# Substitutions in a helical minibinder against a Serratia winged helix-turn-helix protein

The binder covers a mixed surface of helices and loops, where alanines, leucines and aromatic side chains lie among charged groups and exposed backbone. This surface belongs to a winged helix-turn-helix domain-containing protein from Serratia, and the 64-residue minibinder meets it with two helices.

Target sequence: MIFIINGRVKFNEYEGTLESVNAPQNMQPLAAAACRLLSIFVRNNEMLIKRQQLLEEVWEERGLKGTNSNLNNYISLLRRHLAQLGETELIITYPRQGFKFVAKKLADTPLPNRKKNKT

Starting binder sequence: SLEEERRETLEDIRQLRRALRRAFRMLRTAGGERARKLRKKIRRDIRFLRADLRRLRFVRREMQ

Folding the sequences together gives this model.
Amino acid sequence: MIFIINGRVKFNEYEGTLESVNAPQNMQPLAAAACRLLSIFVRNNEMLIKRQQLLEEVWEERGLKGTNSNLNNYISLLRRHLAQLGETELIITYPRQGFKFVAKKLADTPLPNRKKNKT
Amino acid sequence: SLEEERRETLEDIRQLRRALRRAFRMLRTAGGERARKLRKKIRRDIRFLRADLRRLRFVRREMQ
Repeated sequence: MIFIINGRVKFNEYEGTLESVNAPQNMQPLAAAACRLLSIFVRNNEMLIKRQQLLEEVWEERGLKGTNSNLNNYISLLRRHLAQLGETELIITYPRQGFKFVAKKLADTPLPNRKKNKT
Repeated sequence: SLEEERRETLEDIRQLRRALRRAFRMLRTAGGERARKLRKKIRRDIRFLRADLRRLRFVRREMQ
């Protein structure tokens, strides 16, 4: 999936990249955990997601361990990447509860089919 | 910071490699739906490992 956030930020979920729609030279590759975290947020726009659910979906689902410190670091990283692309205030902290992603506009499109059709 | 990001990325790489080793070991004796689930997990974890390695190369270049 490719997500367009507020008409300005392009998230390529498969390649794990963020870039500005109007300035693709600002493309940043994301670490896998940051990509997984953003993938959860863009699929749950405007929904409060509890910390335990994020720890489970980002790490435990893979048979890995994740800590609140790891989660905080990746939230901070995502905020920094988004701010560099002109988007602040997309990830809202609800103390003792979790986080909410709050895009005003969110569009998505499937990735192009890699298998080429032969005529 | 870039150094903190490097450390977090390296930790995730180490854990993904361990998870992949475990999943391939389990696949040797798995069949049916369990084998299908394991293959799906392996494909996903390989994709994530590739993303982490790419990010690590980017961070190392920026630290120069």

All structures and binding effects here are computed predictions, not laboratory measurements. Each candidate carries substitutions in the incumbent, the best binder so far, and is compared with it.

## D12Y

Problem: What does D12Y, in the binder's first helix, do?

Solution: It is predicted to improve binding greatly and is carried forward. Aspartate forms a salt bridge with target R36. Tyrosine instead rests against target A33, V58, W59 and L64 and hydrogen-bonds to the V58 backbone. Covering this nonpolar patch probably outweighs losing both the salt bridge and binder D52's packing against target A32.

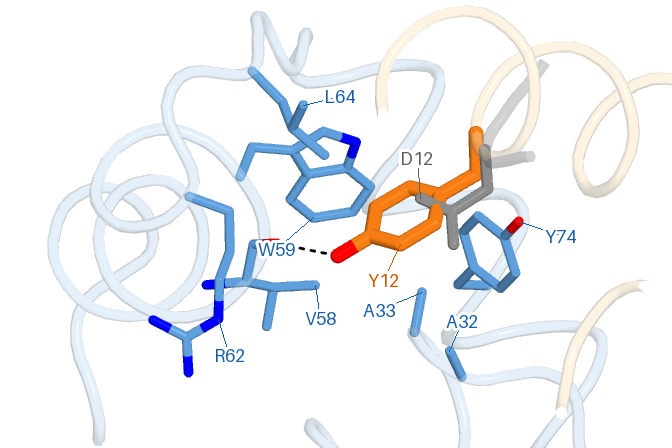
D12Y, with the old side chain gray, the new one orange, and target residues including A33, V58, W59 and L64 blue. Each close-up shows one of several predicted models, with close polar atoms joined by dashes; the text goes by what most predictions agree on, which may be fewer bonds.

## Y12L and D52L

Problem: How does a candidate with Y12L and second-helix D52L fare?

Solution: The pair is predicted to impair binding severely. It removes the tyrosine's ring and hydroxyl, along with the carboxylate that bonds to the backbone of target A32. The candidate cannot be placed reliably on the target, and neither substitution can be blamed alone.

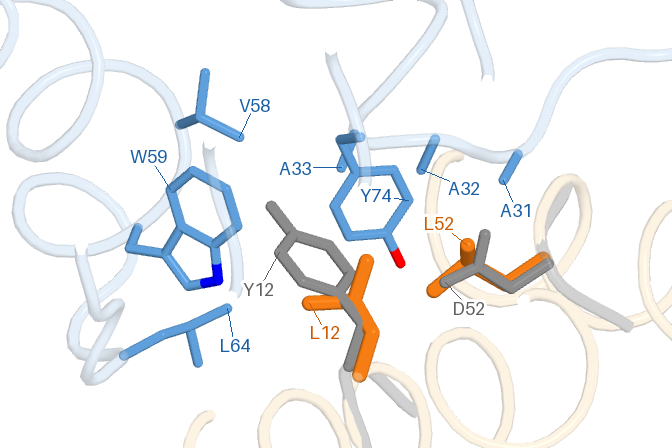
Y12L and D52L laid onto the earlier design's pose, near target A32, V58, W59 and L64.

## Y12H

Problem: What follows from Y12H alone?

Solution: Histidine is predicted to impair binding sharply. No dependable bound arrangement emerges, so its contacts are unknown. Its smaller, more polar ring plausibly can neither cover the patch around target W59 nor reach the V58 backbone.

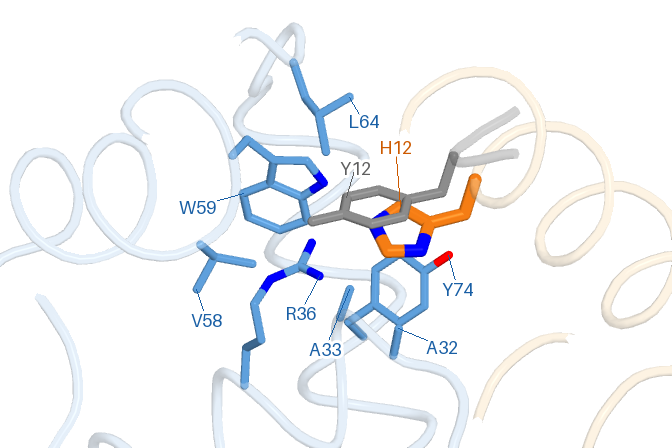
Y12H beside target A33, V58, W59 and L64.

## R44Q

Problem: How does R44Q, in the second helix, affect binding?

Solution: This candidate is predicted to improve binding and becomes the incumbent. The original arginine sits close to target R62, another positive charge. Neutral glutamine removes that likely repulsion and hydrogen-bonds to R62.

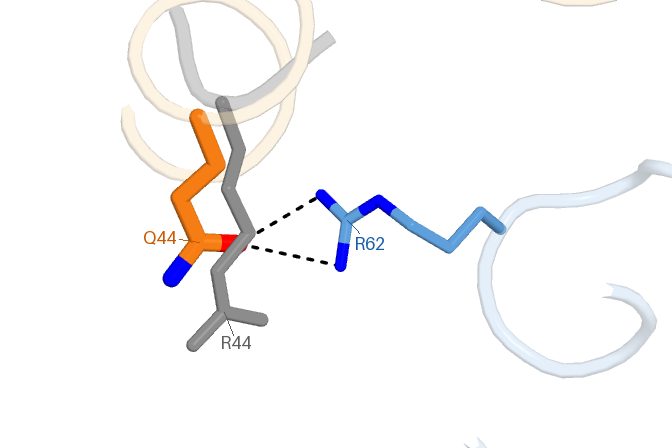
R44Q beside target R62.

## A19L and D52Q

Problem: What happens when first-helix A19L accompanies D52Q?

Solution: Together they are predicted to impair binding greatly, leaving no trustworthy model of the complex. In the incumbent, binder A19 only grazes target R62 and L64, while binder D52 packs against target A32 and bonds to its backbone. Leucine may crowd the interface, or glutamine may fit the backbone site poorly; the effects are not separated.

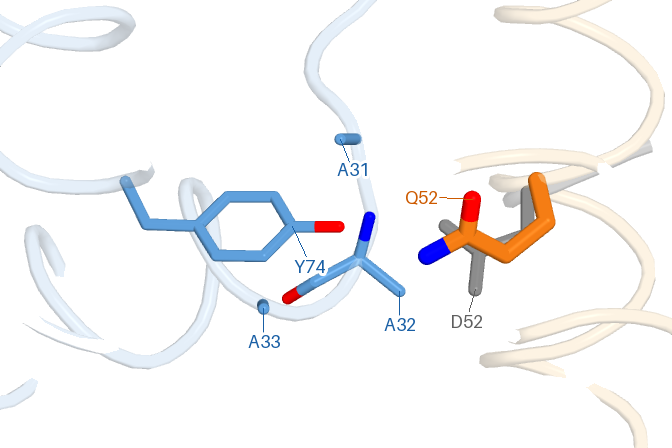
D52Q near target A31, A32 and A33.

## Q15K and F48L

Problem: What comes of combining Q15K and F48L, one on each helix?

Solution: The combination is predicted to impair binding severely. Binder Q15 lies against target L64 and K65 and bonds to the K65 backbone, while binder F48 contacts target A32, R36 and R62. The replacements' positions are too uncertain to interpret. Repulsion between lysines and loss of aromatic packing are both possible causes.

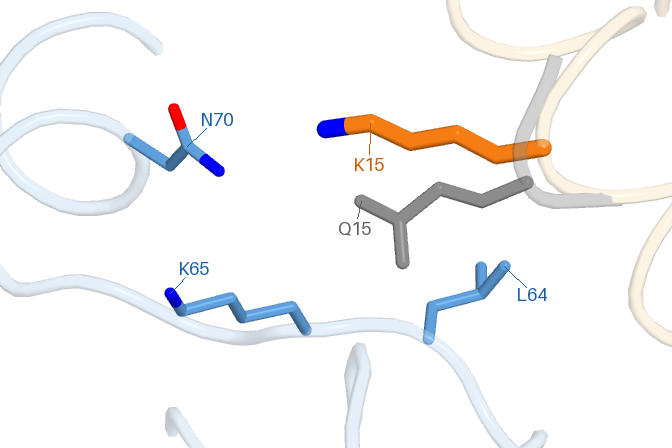
Q15K near target L64, K65 and N70.

## Q44M

Problem: How does Q44M compare with the incumbent?

Solution: Predicted binding is about the same, so glutamine stays. Methionine gives up the hydrogen bond and only brushes target R62. The earlier gain here therefore seems to come mainly from removing the positive charge.

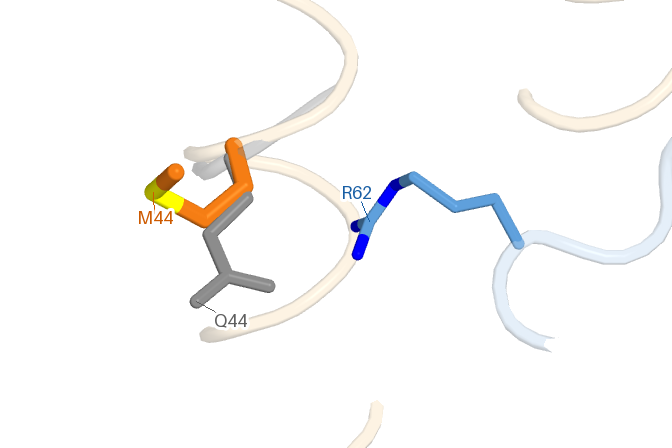
Q44M beside target R62.

## Y12W

Problem: What does the larger ring of Y12W do?

Solution: Tryptophan is predicted to impair binding. It keeps contact with target A32, A33, W59 and L64 but loses both the packing and the backbone hydrogen bond at V58. Binder R55 and F58 also lose contacts with target Q28. Tyrosine's advantage seems to lie in its shape and hydroxyl, beyond aromatic bulk.

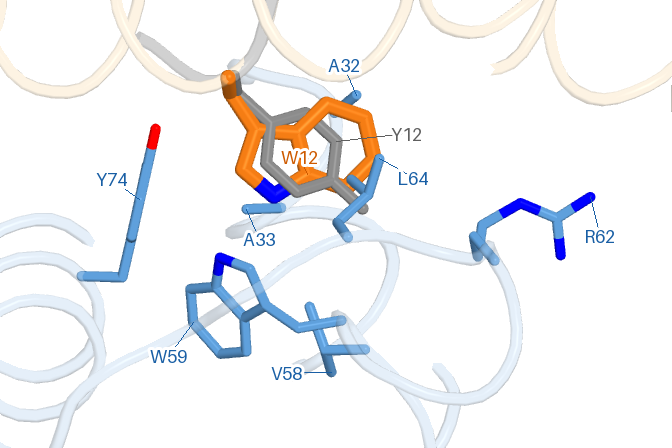
Y12W among target A32, A33, V58, W59 and L64.

## R22F

Problem: What is the effect of R22F, farther along the first helix?

Solution: It leaves predicted binding essentially unchanged and is not kept. Arginine makes only glancing contact with target G63 in this comparison, and phenylalanine finds no lasting partner, which suggests a peripheral position.

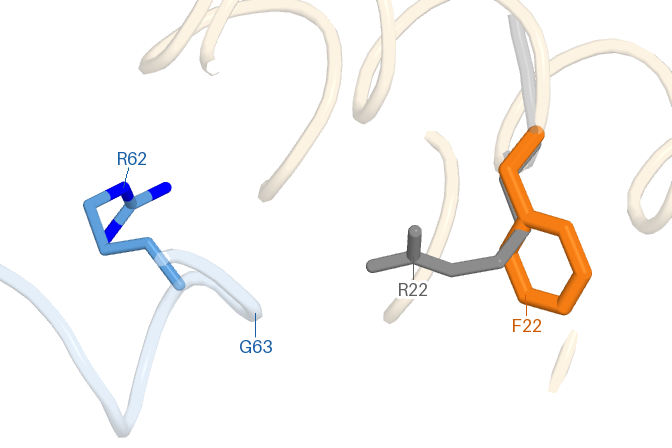
R22F near target R62 and G63.

## A51Q and R55Y

Problem: How do A51Q and R55Y, a turn apart on the second helix, perform?

Solution: They are predicted to improve binding, and both join the incumbent. Glutamine packs against target A32, which alanine scarcely reaches.

At binder position 55, arginine hydrogen-bonds to target Q28 and the P29 backbone and lies against L30 and A31. Tyrosine keeps that packing, extends it to target P29, L77 and H81, and hydrogen-bonds to R80 and H81 instead. Binder F58 trades target Q28 for H81, and binder Y12 loses target A32. The new ring's broad contact may explain the gain, but neither substitution is tested alone.

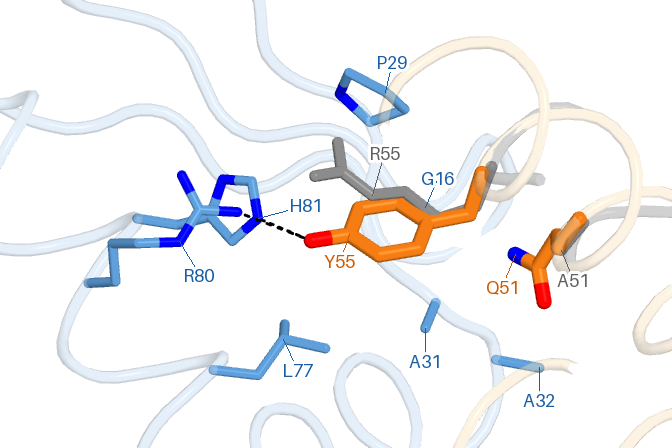
R55Y and A51Q with target P29, A31, A32, L77, R80 and H81.

## E11N and K41M

Problem: What results from first-helix E11N with second-helix K41M?

Solution: Predicted binding hardly changes, and the incumbent stands. Binder position 11 only skims the target near N70 with either residue. Methionine gives up lysine's packing and backbone hydrogen bond at target R62 for faint contact with E61 and R62, so those interactions appear dispensable here.

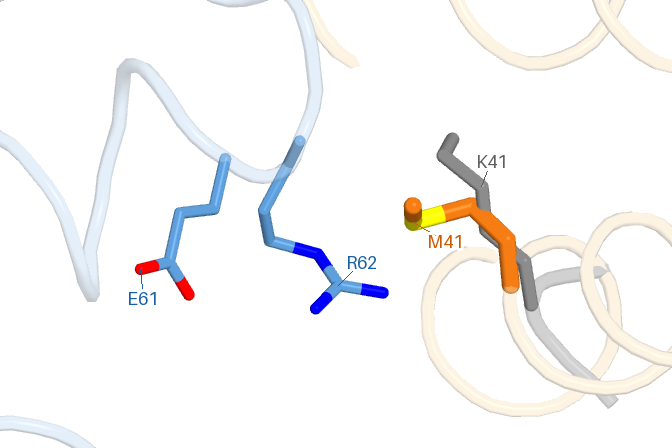
K41M near target E61 and R62.

## K41N and R47L

Problem: Where does a candidate with K41N and R47L, both on the second helix, stand?

Solution: These substitutions are predicted to impair binding. Asparagine has a backbone hydrogen bond with target R62 but lacks lysine's packing. Leucine settles against target Y14, which arginine only grazes. Binder Q51 gains bonds to the backbone of target E13 and Y14, and binder Y12 regains target A32.

However, binder E8 loses packing against target N70, as do binder Y55 and F58 against target H81. The binder may be shifting toward one edge of the site at the other's expense.

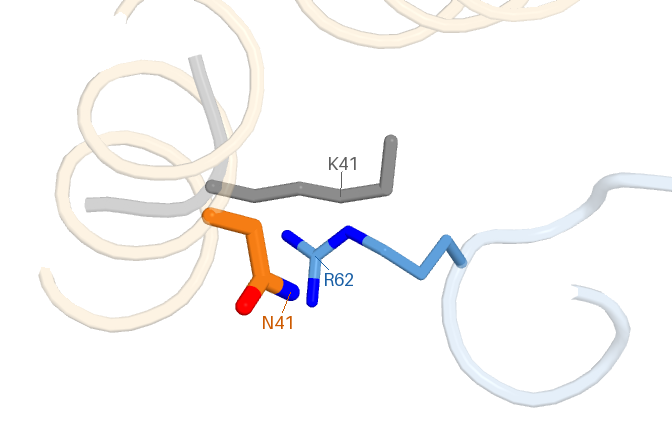
K41N beside target R62.

## E5P and Y55W

Problem: What do E5P, early in the first helix, and Y55W do together?

Solution: This candidate is predicted to impair binding. Glutamate packs against target L77 and forms a salt bridge with R80, whereas proline merely brushes Y74 and L77. Tryptophan retains target L30, A31 and L77 but loses tyrosine's contacts with P29, R80 and H81.

Binder L2 and T9 gain contacts, while E8, Q15 and K41 each lose some. Losing the polar links to target R80 may matter, as may proline's tendency to disturb helices.

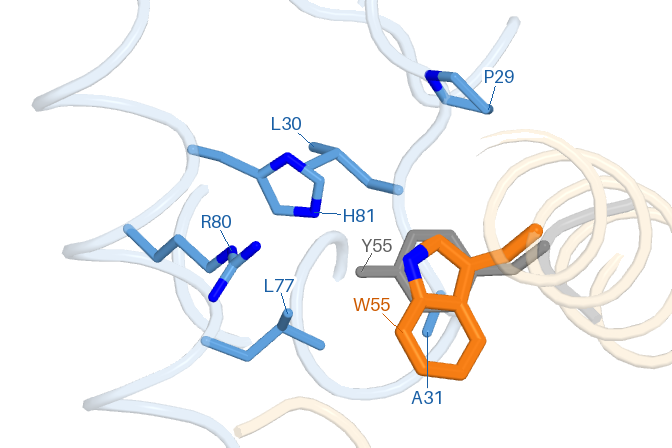
Y55W with target P29, L30, A31, L77, R80 and H81.

## Q51W

Problem: What difference does Q51W make?

Solution: Predicted binding stays about level, and glutamine remains. Tryptophan extends the packing from target A32 to Y14, E15, G16 and C35 and bonds to the E15 backbone, while binder Y12 regains target A32. The contacts do not explain why this brings no benefit.

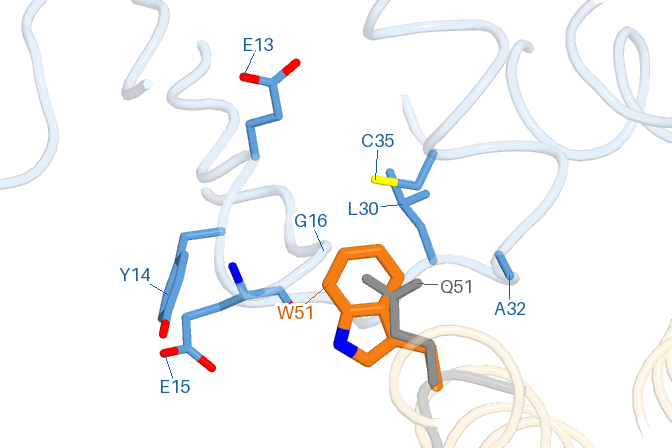
Q51W near target Y14, E15, G16, A32 and C35.

## D52E

Problem: How does D52E, which keeps the charge and adds a methylene, fare?

Solution: It is predicted to impair binding greatly. Glutamate preserves the packing and backbone bond at target A32 and adds A31, and binder Y12 and L16 gain packing too. Yet binder Y55 loses its hydrogen bonds to target R80 and H81, and binder E8 stops packing against target Y74. Holding the same backbone site with a longer side chain probably displaces other parts of the binder.

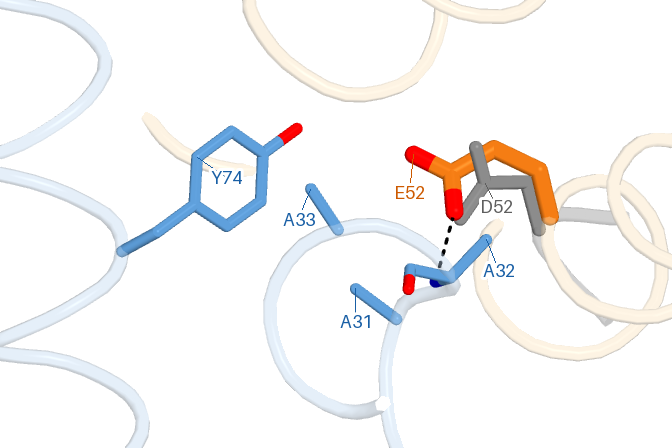
D52E near target A31, A32, A33 and Y74.

## F48M

Problem: What happens with F48M?

Solution: Little change in binding is predicted, so phenylalanine is retained. Methionine loses target R36 but still lies against A32 and R62, suggesting that a flexible nonpolar chain can stand in for the ring.

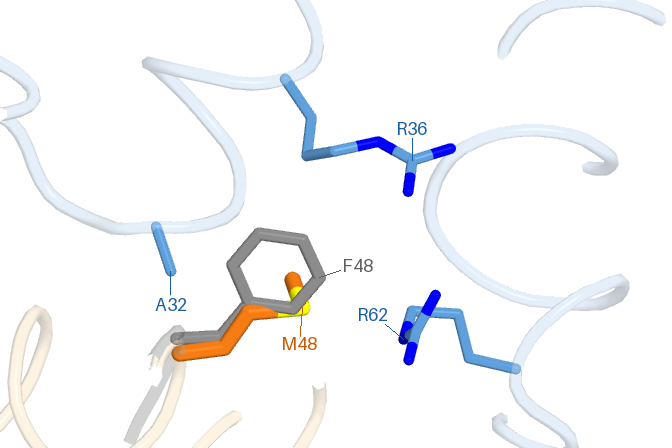
F48M with target A32, R36 and R62.

## The resulting design

The best design carries D12Y, R44Q, A51Q and R55Y. Together they are predicted to improve binding greatly over the start, and the interface is modelled with confidence.

Final binder sequence: SLEEERRETLEYIRQLRRALRRAFRMLRTAGGERARKLRKKIRQDIRFLRQDLRYLRFVRREMQ

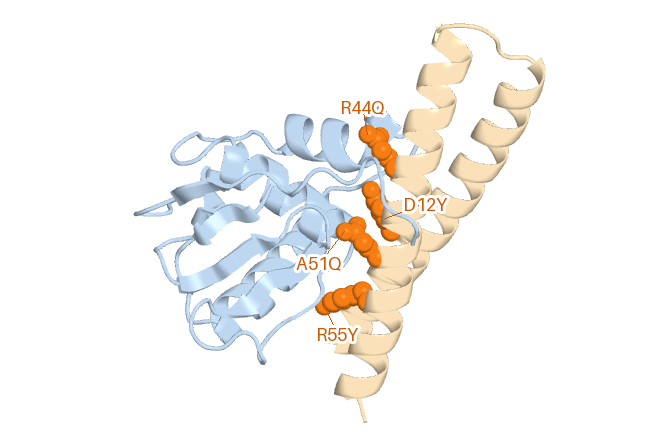
The final complex, with the target pale blue, the binder pale orange and the substituted side chains as orange spheres.

## What this target wants from a binder

The predictions favor tyrosine at binder position 12, covering the patch around target W59 and bonding to the V58 backbone. They favor short aspartate at binder position 52, against the backbone of target A32, and a neutral residue at 44, beside target R62. Tyrosine at 55, introduced with glutamine at 51, spans the surface from target P29 to H81.

Binder E5, E8, Q15 and R54 supply further contacts, though their individual importance is untested. Position 48 accepts phenylalanine or methionine, and 22 and 51 show some tolerance. The predictions argue against arginine at 44, other rings at 12 and a longer side chain at 52, and against accepting new local contacts at the cost of those around target R80 and H81.